The target is excinuclease ABC subunit C: MYYVYMLTNQHNTVLYIGVTNNIMRRLQEHRRGEGRAFTAQYKLTKVVYLETSESIMAAIEREKQLKHWSRTKKDALINAKNPQWKDLSLQW

The starting antibody Fv (chains H: and L:, each numbered sequentially; target residues have no prefix): VH: EVQLVQSGAEVKKPGASVKVSCKASGYTNTYSLSHWVRQAPGQGLEWIGGIDPGYGKTFYRRKFQGRVTMTADTSTSTVYMELSSLRSEDTAVYYCARTLFDGGYPVDYWGQGTLVTVSS VL: DVQVTQSPSSLSASVGDRVTITCRSSQSIEYDEGYYDLSWYLHKPGKAPQLLIYEVSIRASGVPDRFSGSGSGTDFTLTISSLQPEDFATYYCQQKYDDQYTFGQGTKVEIK

Every structure and outcome here comes from computation, not from measurement.

## Variant 1

Problem: Does H:L33E+H:D52N+H:Y55S+H:Y105E bind the target more tightly than the starting design?

Solution: No; predicted binding is weaker, so the start remains the running best. There, H:L33 rests against I56 and I60, H:D52 hydrogen-bonds to Y2 and N21, H:Y55 to the N21 backbone, and H:Y105 touches K64. The variant has no reliable pose, but a charge beside two isoleucines is one plausible cost.

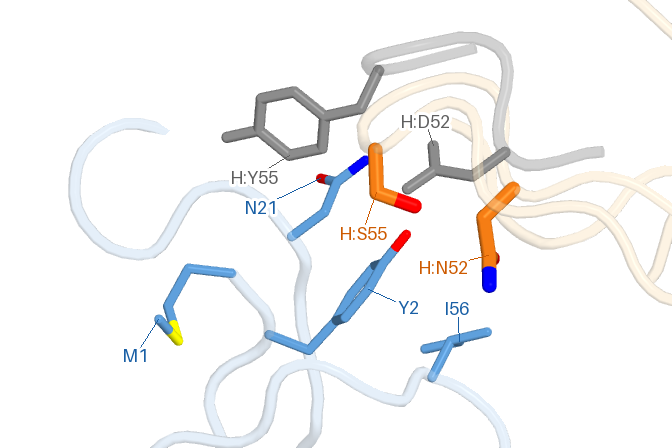
H:Y55S+H:D52N overlaid on the earlier pose near Y2 and N21, with old side chains gray, new ones orange and target residues blue. Here and below, any dashes link polar atoms that lie close in one sampled model; only those that persist from model to model count as bonds in the text.

## Variant 2

Problem: Is H:G54E+L:K96L positive, negative, or null for affinity?

Solution: Positive, the prediction says, and both edits carry forward. H:G54 only grazes N21, whereas glutamate hydrogen-bonds to it and forms a salt bridge with R25. Leucine at L:96 keeps lysine's contact with M57, a natural nonpolar partner, and adds E61. Either gain may offset the hydrogen bonds to N21 that H:T30 and H:Y55 lose.

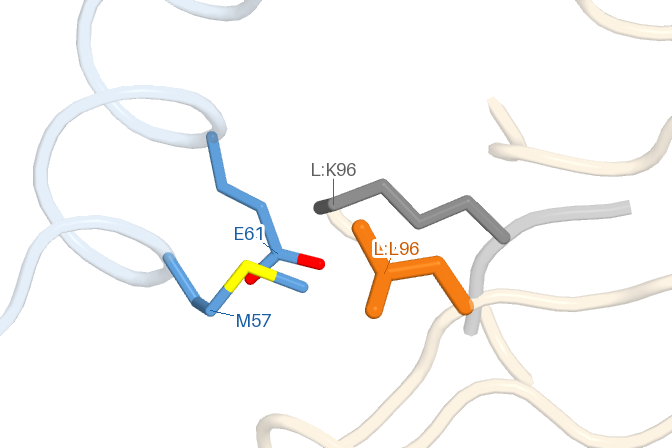
L:K96L beside target M57 and E61.

## Variant 3

Problem: Would H:Y31R+L:D37Y outcompete the running best for the target?

Solution: No, it is predicted to lose badly. H:Y31 lies against T20, R25, R26 and E29, while L:D37 pairs with K64. The new contacts are uncertain, but putting arginine beside two arginines and removing a salt bridge both look electrostatically costly.

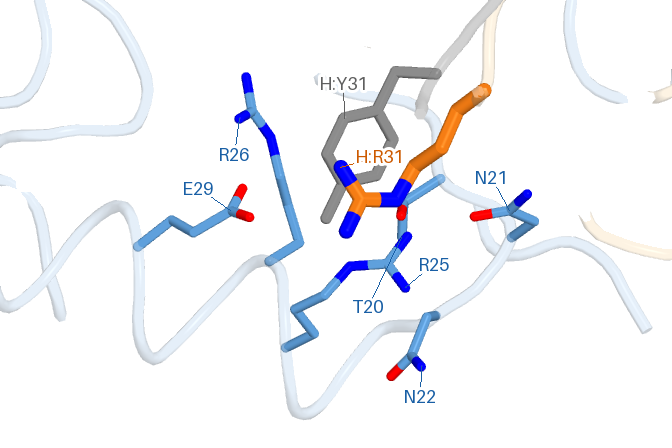
H:Y31R overlaid on the earlier pose near R25, R26 and E29.

## Variant 4

Problem: Is complex formation favoured or disfavoured by H:D102Y+L:D32P?

Solution: Strongly disfavoured, as modelled, with no dependable pose. H:D102 forms a salt bridge with R26 and hydrogen-bonds to Y16 and the V19 backbone; L:D32 hydrogen-bonds to Q65. A bulky, neutral tyrosine probably cannot sustain the first network, and proline may distort the light-chain loop.

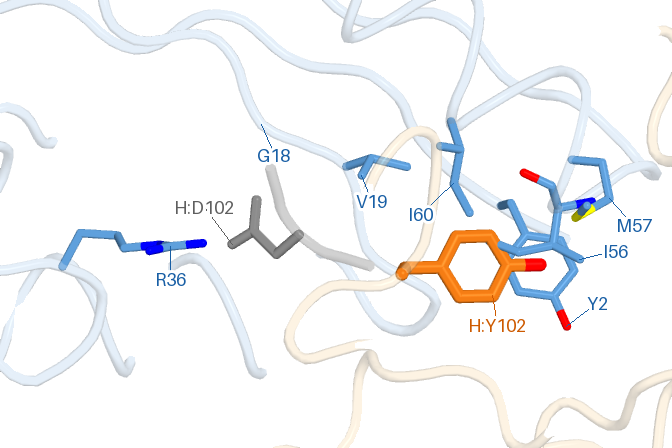
H:D102Y overlaid on the earlier pose near V19 and R36.

## Variant 5

Problem: Does H:E54G+H:D102Y weaken or strengthen binding?

Solution: It weakens predicted binding greatly. The edits remove the acidic partners of both R25 and R26, and the binder cannot be placed with confidence. H:D102Y again falls under suspicion, although neither variant carrying it isolates its effect.

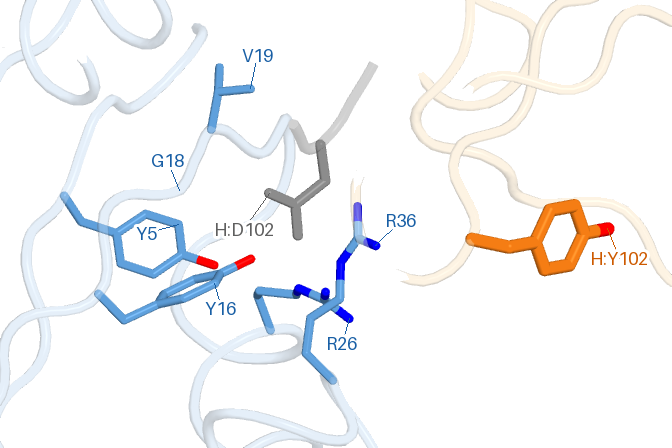
H:D102Y overlaid on the earlier pose near Y5, Y16 and R26.

## Variant 6

Problem: Does H:L33Y+H:Y55K bind more tightly than the running best?

Solution: No; computed binding is far weaker. H:L33 contacts I56, while H:Y55 leans on N21 and hydrogen-bonds to N22. No trustworthy pose emerges, but tyrosine may crowd the first site, and lysine trades a ring for positive charge on the side of the target that bears R25.

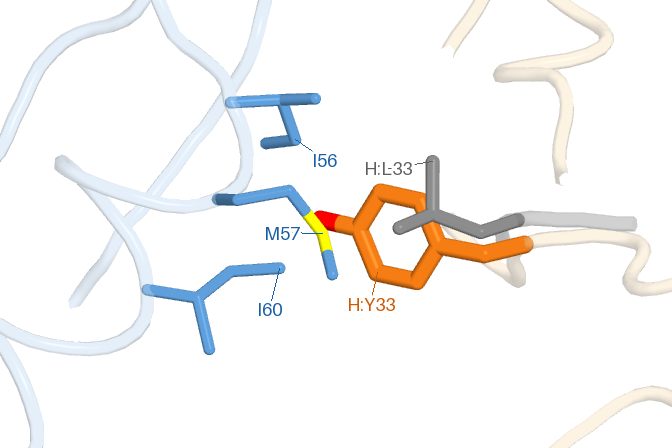
H:L33Y overlaid on the earlier pose near I56, M57 and I60.

## Variant 7

Problem: How does H:L33F+H:Y105E rate for affinity: positive, negative, or null?

Solution: Negative, by prediction. Phenylalanine extends leucine's I56 contact to M57 and I60, while H:105 goes from brushing R36 to having no steady partner. Elsewhere, H:Y31 loses its hydrogen bonds to R25 and E29. Extra packing in one place may come at the expense of fit in another.

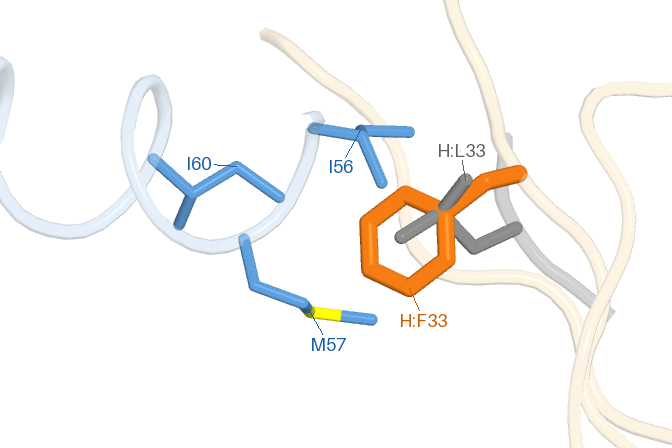
H:L33F beside target I56, M57 and I60.

## Variant 8

Problem: Would H:G103A+L:L96G outcompete the running best?

Solution: No, it is expected to lose by a wide margin. H:G103 skims V19, R36, E63 and K67, where even a methyl group might not fit. Glycine at L:96 removes the side chain that meets M57 and E61. Without a settled pose, crowding and lost packing both remain guesses.

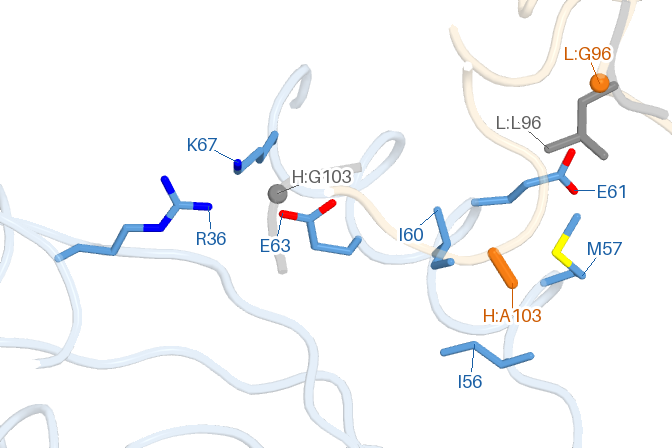
H:G103A+L:L96G overlaid on the earlier pose near R36, M57, E61 and E63.

## Variant 9

Problem: Is complex formation favoured or disfavoured by H:K57E+H:D102E+L:I58N+L:D99G?

Solution: Favoured, as computed, and all four edits join the running best. The longer acid at H:102 keeps Y16 and R26, adds a hydrogen bond to Y5 and lies against G18 and V19. L:99 exchanges its M57 contact for a backbone hydrogen bond to E61. H:57 touches Y2 before and after, and L:58 has no steady contact either way. The contacts point to H:102 and L:99, though the credit cannot be divided.

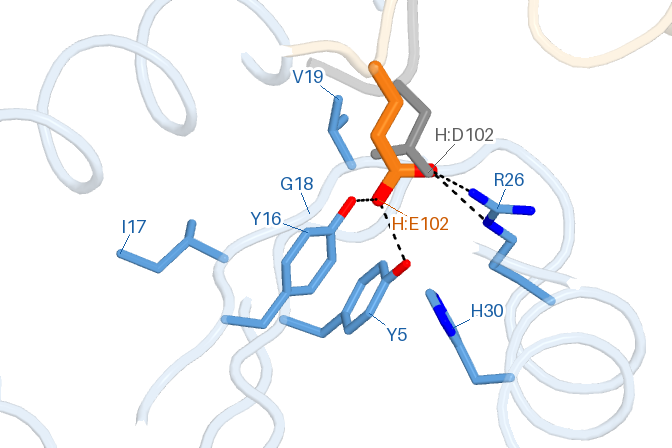
H:D102E among target Y5, Y16, G18, V19 and R26.

## Variant 10

Problem: Does L:D32S+L:Y101Q weaken or strengthen binding?

Solution: It weakens modelled binding sharply. Serine at L:32 loses aspartate's hydrogen bonds to Q65 and W69, and glutamine at L:101 loses tyrosine's contact with M57. Methionine packs well against aromatic rings, so the missing ring may matter, but this variant cannot separate the two losses.

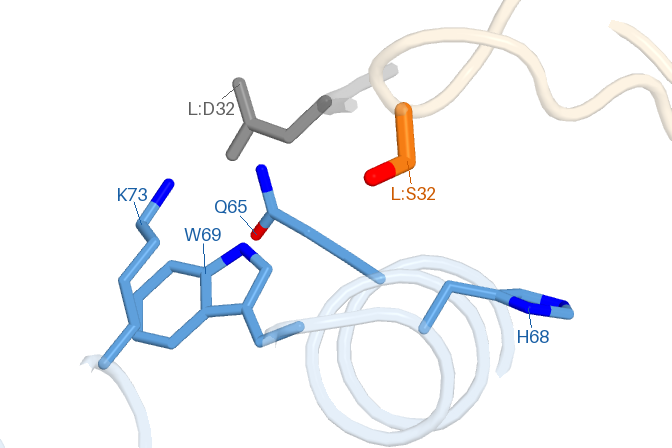
L:D32S beside target Q65, H68 and W69.

## Variant 11

Problem: Does H:E54G+L:G99D bind more tightly than the running best?

Solution: No; predicted binding is much weaker, and the pose is unresolved. Both edits restore starting residues. Glycine at H:54 gives up the side chain that holds N21 and R25. Aspartate at L:99 puts an acid where glycine's backbone bonds to E61, possibly causing repulsion.

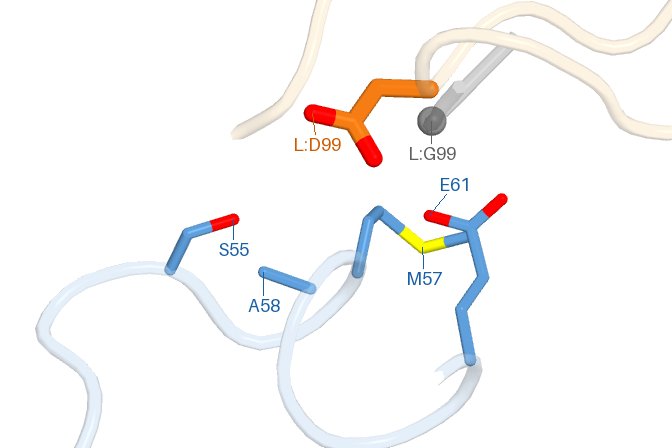
L:G99D overlaid on the earlier pose near M57 and E61.

## Variant 12

Problem: Is L:D37T+L:L96T positive, negative, or null for affinity?

Solution: Strongly negative, according to the prediction. L:D37 forms a salt bridge with K64, and L:L96 sits against M57 and E61. The threonines cannot be reliably located, but they presumably lack the charge for the first role and the nonpolar reach for the second.

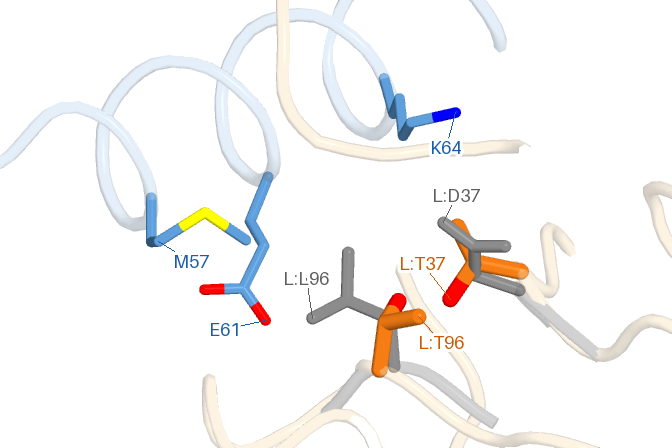
L:D37T+L:L96T overlaid on the earlier pose near M57, E61 and K64.

## Variant 13

Problem: Would L:Y31N+L:E33H outcompete the running best?

Solution: No, it is predicted to fall far behind. L:Y31 packs against and hydrogen-bonds to E61. L:E33 touches W69, bonds to the S70 backbone and pairs with K73. No convincing pose results; asparagine may be too short, and histidine cannot supply the negative charge.

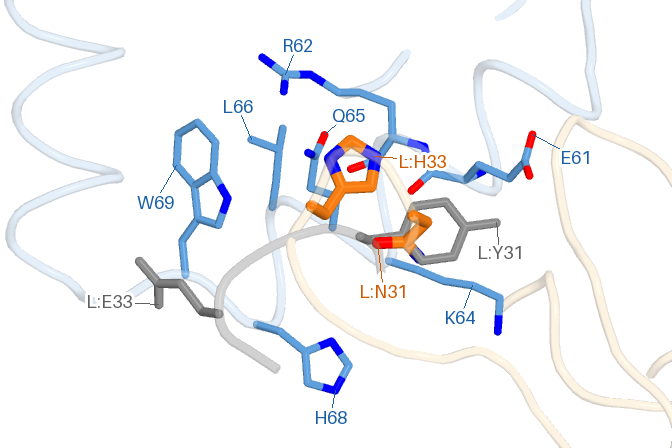
L:Y31N+L:E33H overlaid on the earlier pose near E61, H68 and W69.

## Variant 14

Problem: Is complex formation favoured or disfavoured by H:L100N+L:D32G?

Solution: Favoured, as modelled, and both edits are kept. H:100 has no steady target contact before or after, and glycine at L:32 gives up hydrogen bonds to Q65 and W69. Other contacts shift both ways, leaving the gain unexplained. Those two bonds do seem dispensable, which turns suspicion in variant 10 toward L:Y101Q.

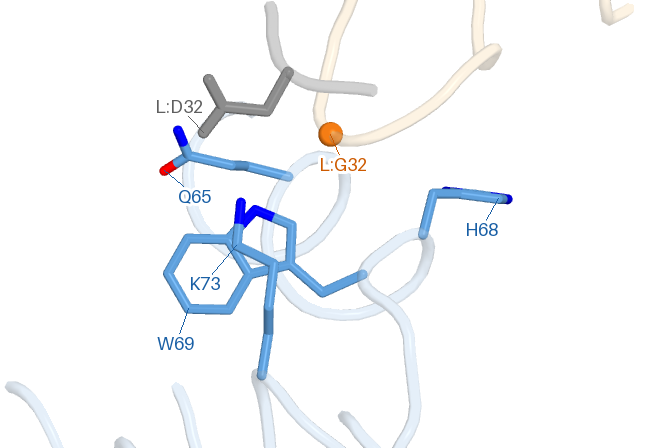
L:D32G beside target Q65, H68 and W69.

## Variant 15

Problem: Does H:T30D+H:Y31I+H:F59M+H:E102Q weaken or strengthen binding?

Solution: It weakens computed binding severely. H:30 moves from R25 to T20 and N21, its new charge close to E29. H:31 leaves R25, R26 and E29 for Y2, V19, T20 and I56, while H:59 keeps M57 but loses I56. Neutral glutamine at H:102 loses the bonds to Y16 and R26, and H:E54 loses its salt bridge with R25. The new packing apparently cannot replace these polar contacts.

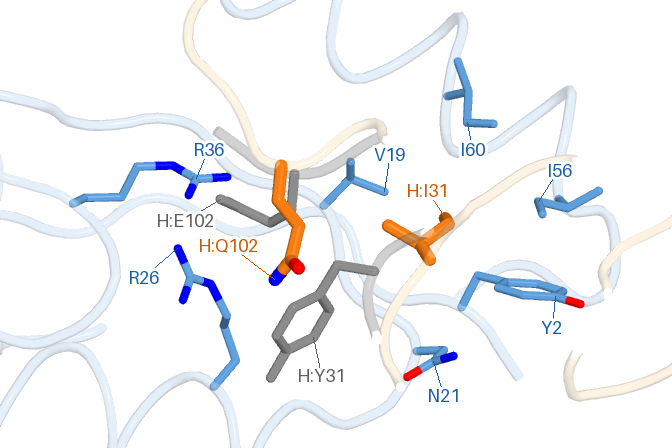
H:Y31I+H:E102Q near target Y2, V19, R26 and I56.

## What the target wants

The overall best is variant 14, predicted to bind far better than the start. It carries H:G54E+H:K57E+H:L100N+H:D102E+L:D32G+L:I58N+L:K96L+L:D99G.

Its sequence: VH: EVQLVQSGAEVKKPGASVKVSCKASGYTNTYSLSHWVRQAPGQGLEWIGGIDPEYGETFYRRKFQGRVTMTADTSTSTVYMELSSLRSEDTAVYYCARTNFEGGYPVDYWGQGTLVTVSS VL: DVQVTQSPSSLSASVGDRVTITCRSSQSIEYGEGYYDLSWYLHKPGKAPQLLIYEVSNRASGVPDRFSGSGSGTDFTLTISSLQPEDFATYYCQQLYDGQYTFGQGTKVEIK

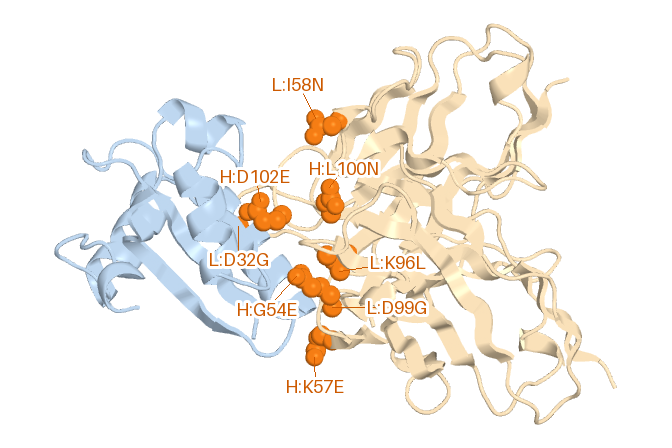
The final complex, with the target pale blue, the binder pale orange and side chains that differ from the start as orange spheres.

The predictions favour acids facing the target's basic residues: H:E54 for R25, H:E102 for R26, L:D37 for K64 and L:E33 for K73. They also favour nonpolar cover over I56, M57 and I60, supplied by leucines at H:33 and L:96 and the rings of H:F59, H:F101 and L:Y101. Tyrosines at H:31, H:55, L:31 and L:35 combine packing with hydrogen bonds, H:D52 bonds to Y2 and N21, and glycine at L:99 offers its backbone to E61.

They disfavour variants that remove those acids, put positive charge near R25 and R26, enlarge or charge H:33, or strip packing from M57. Since every edit comes with others, these preferences are inferred from combinations rather than established one position at a time.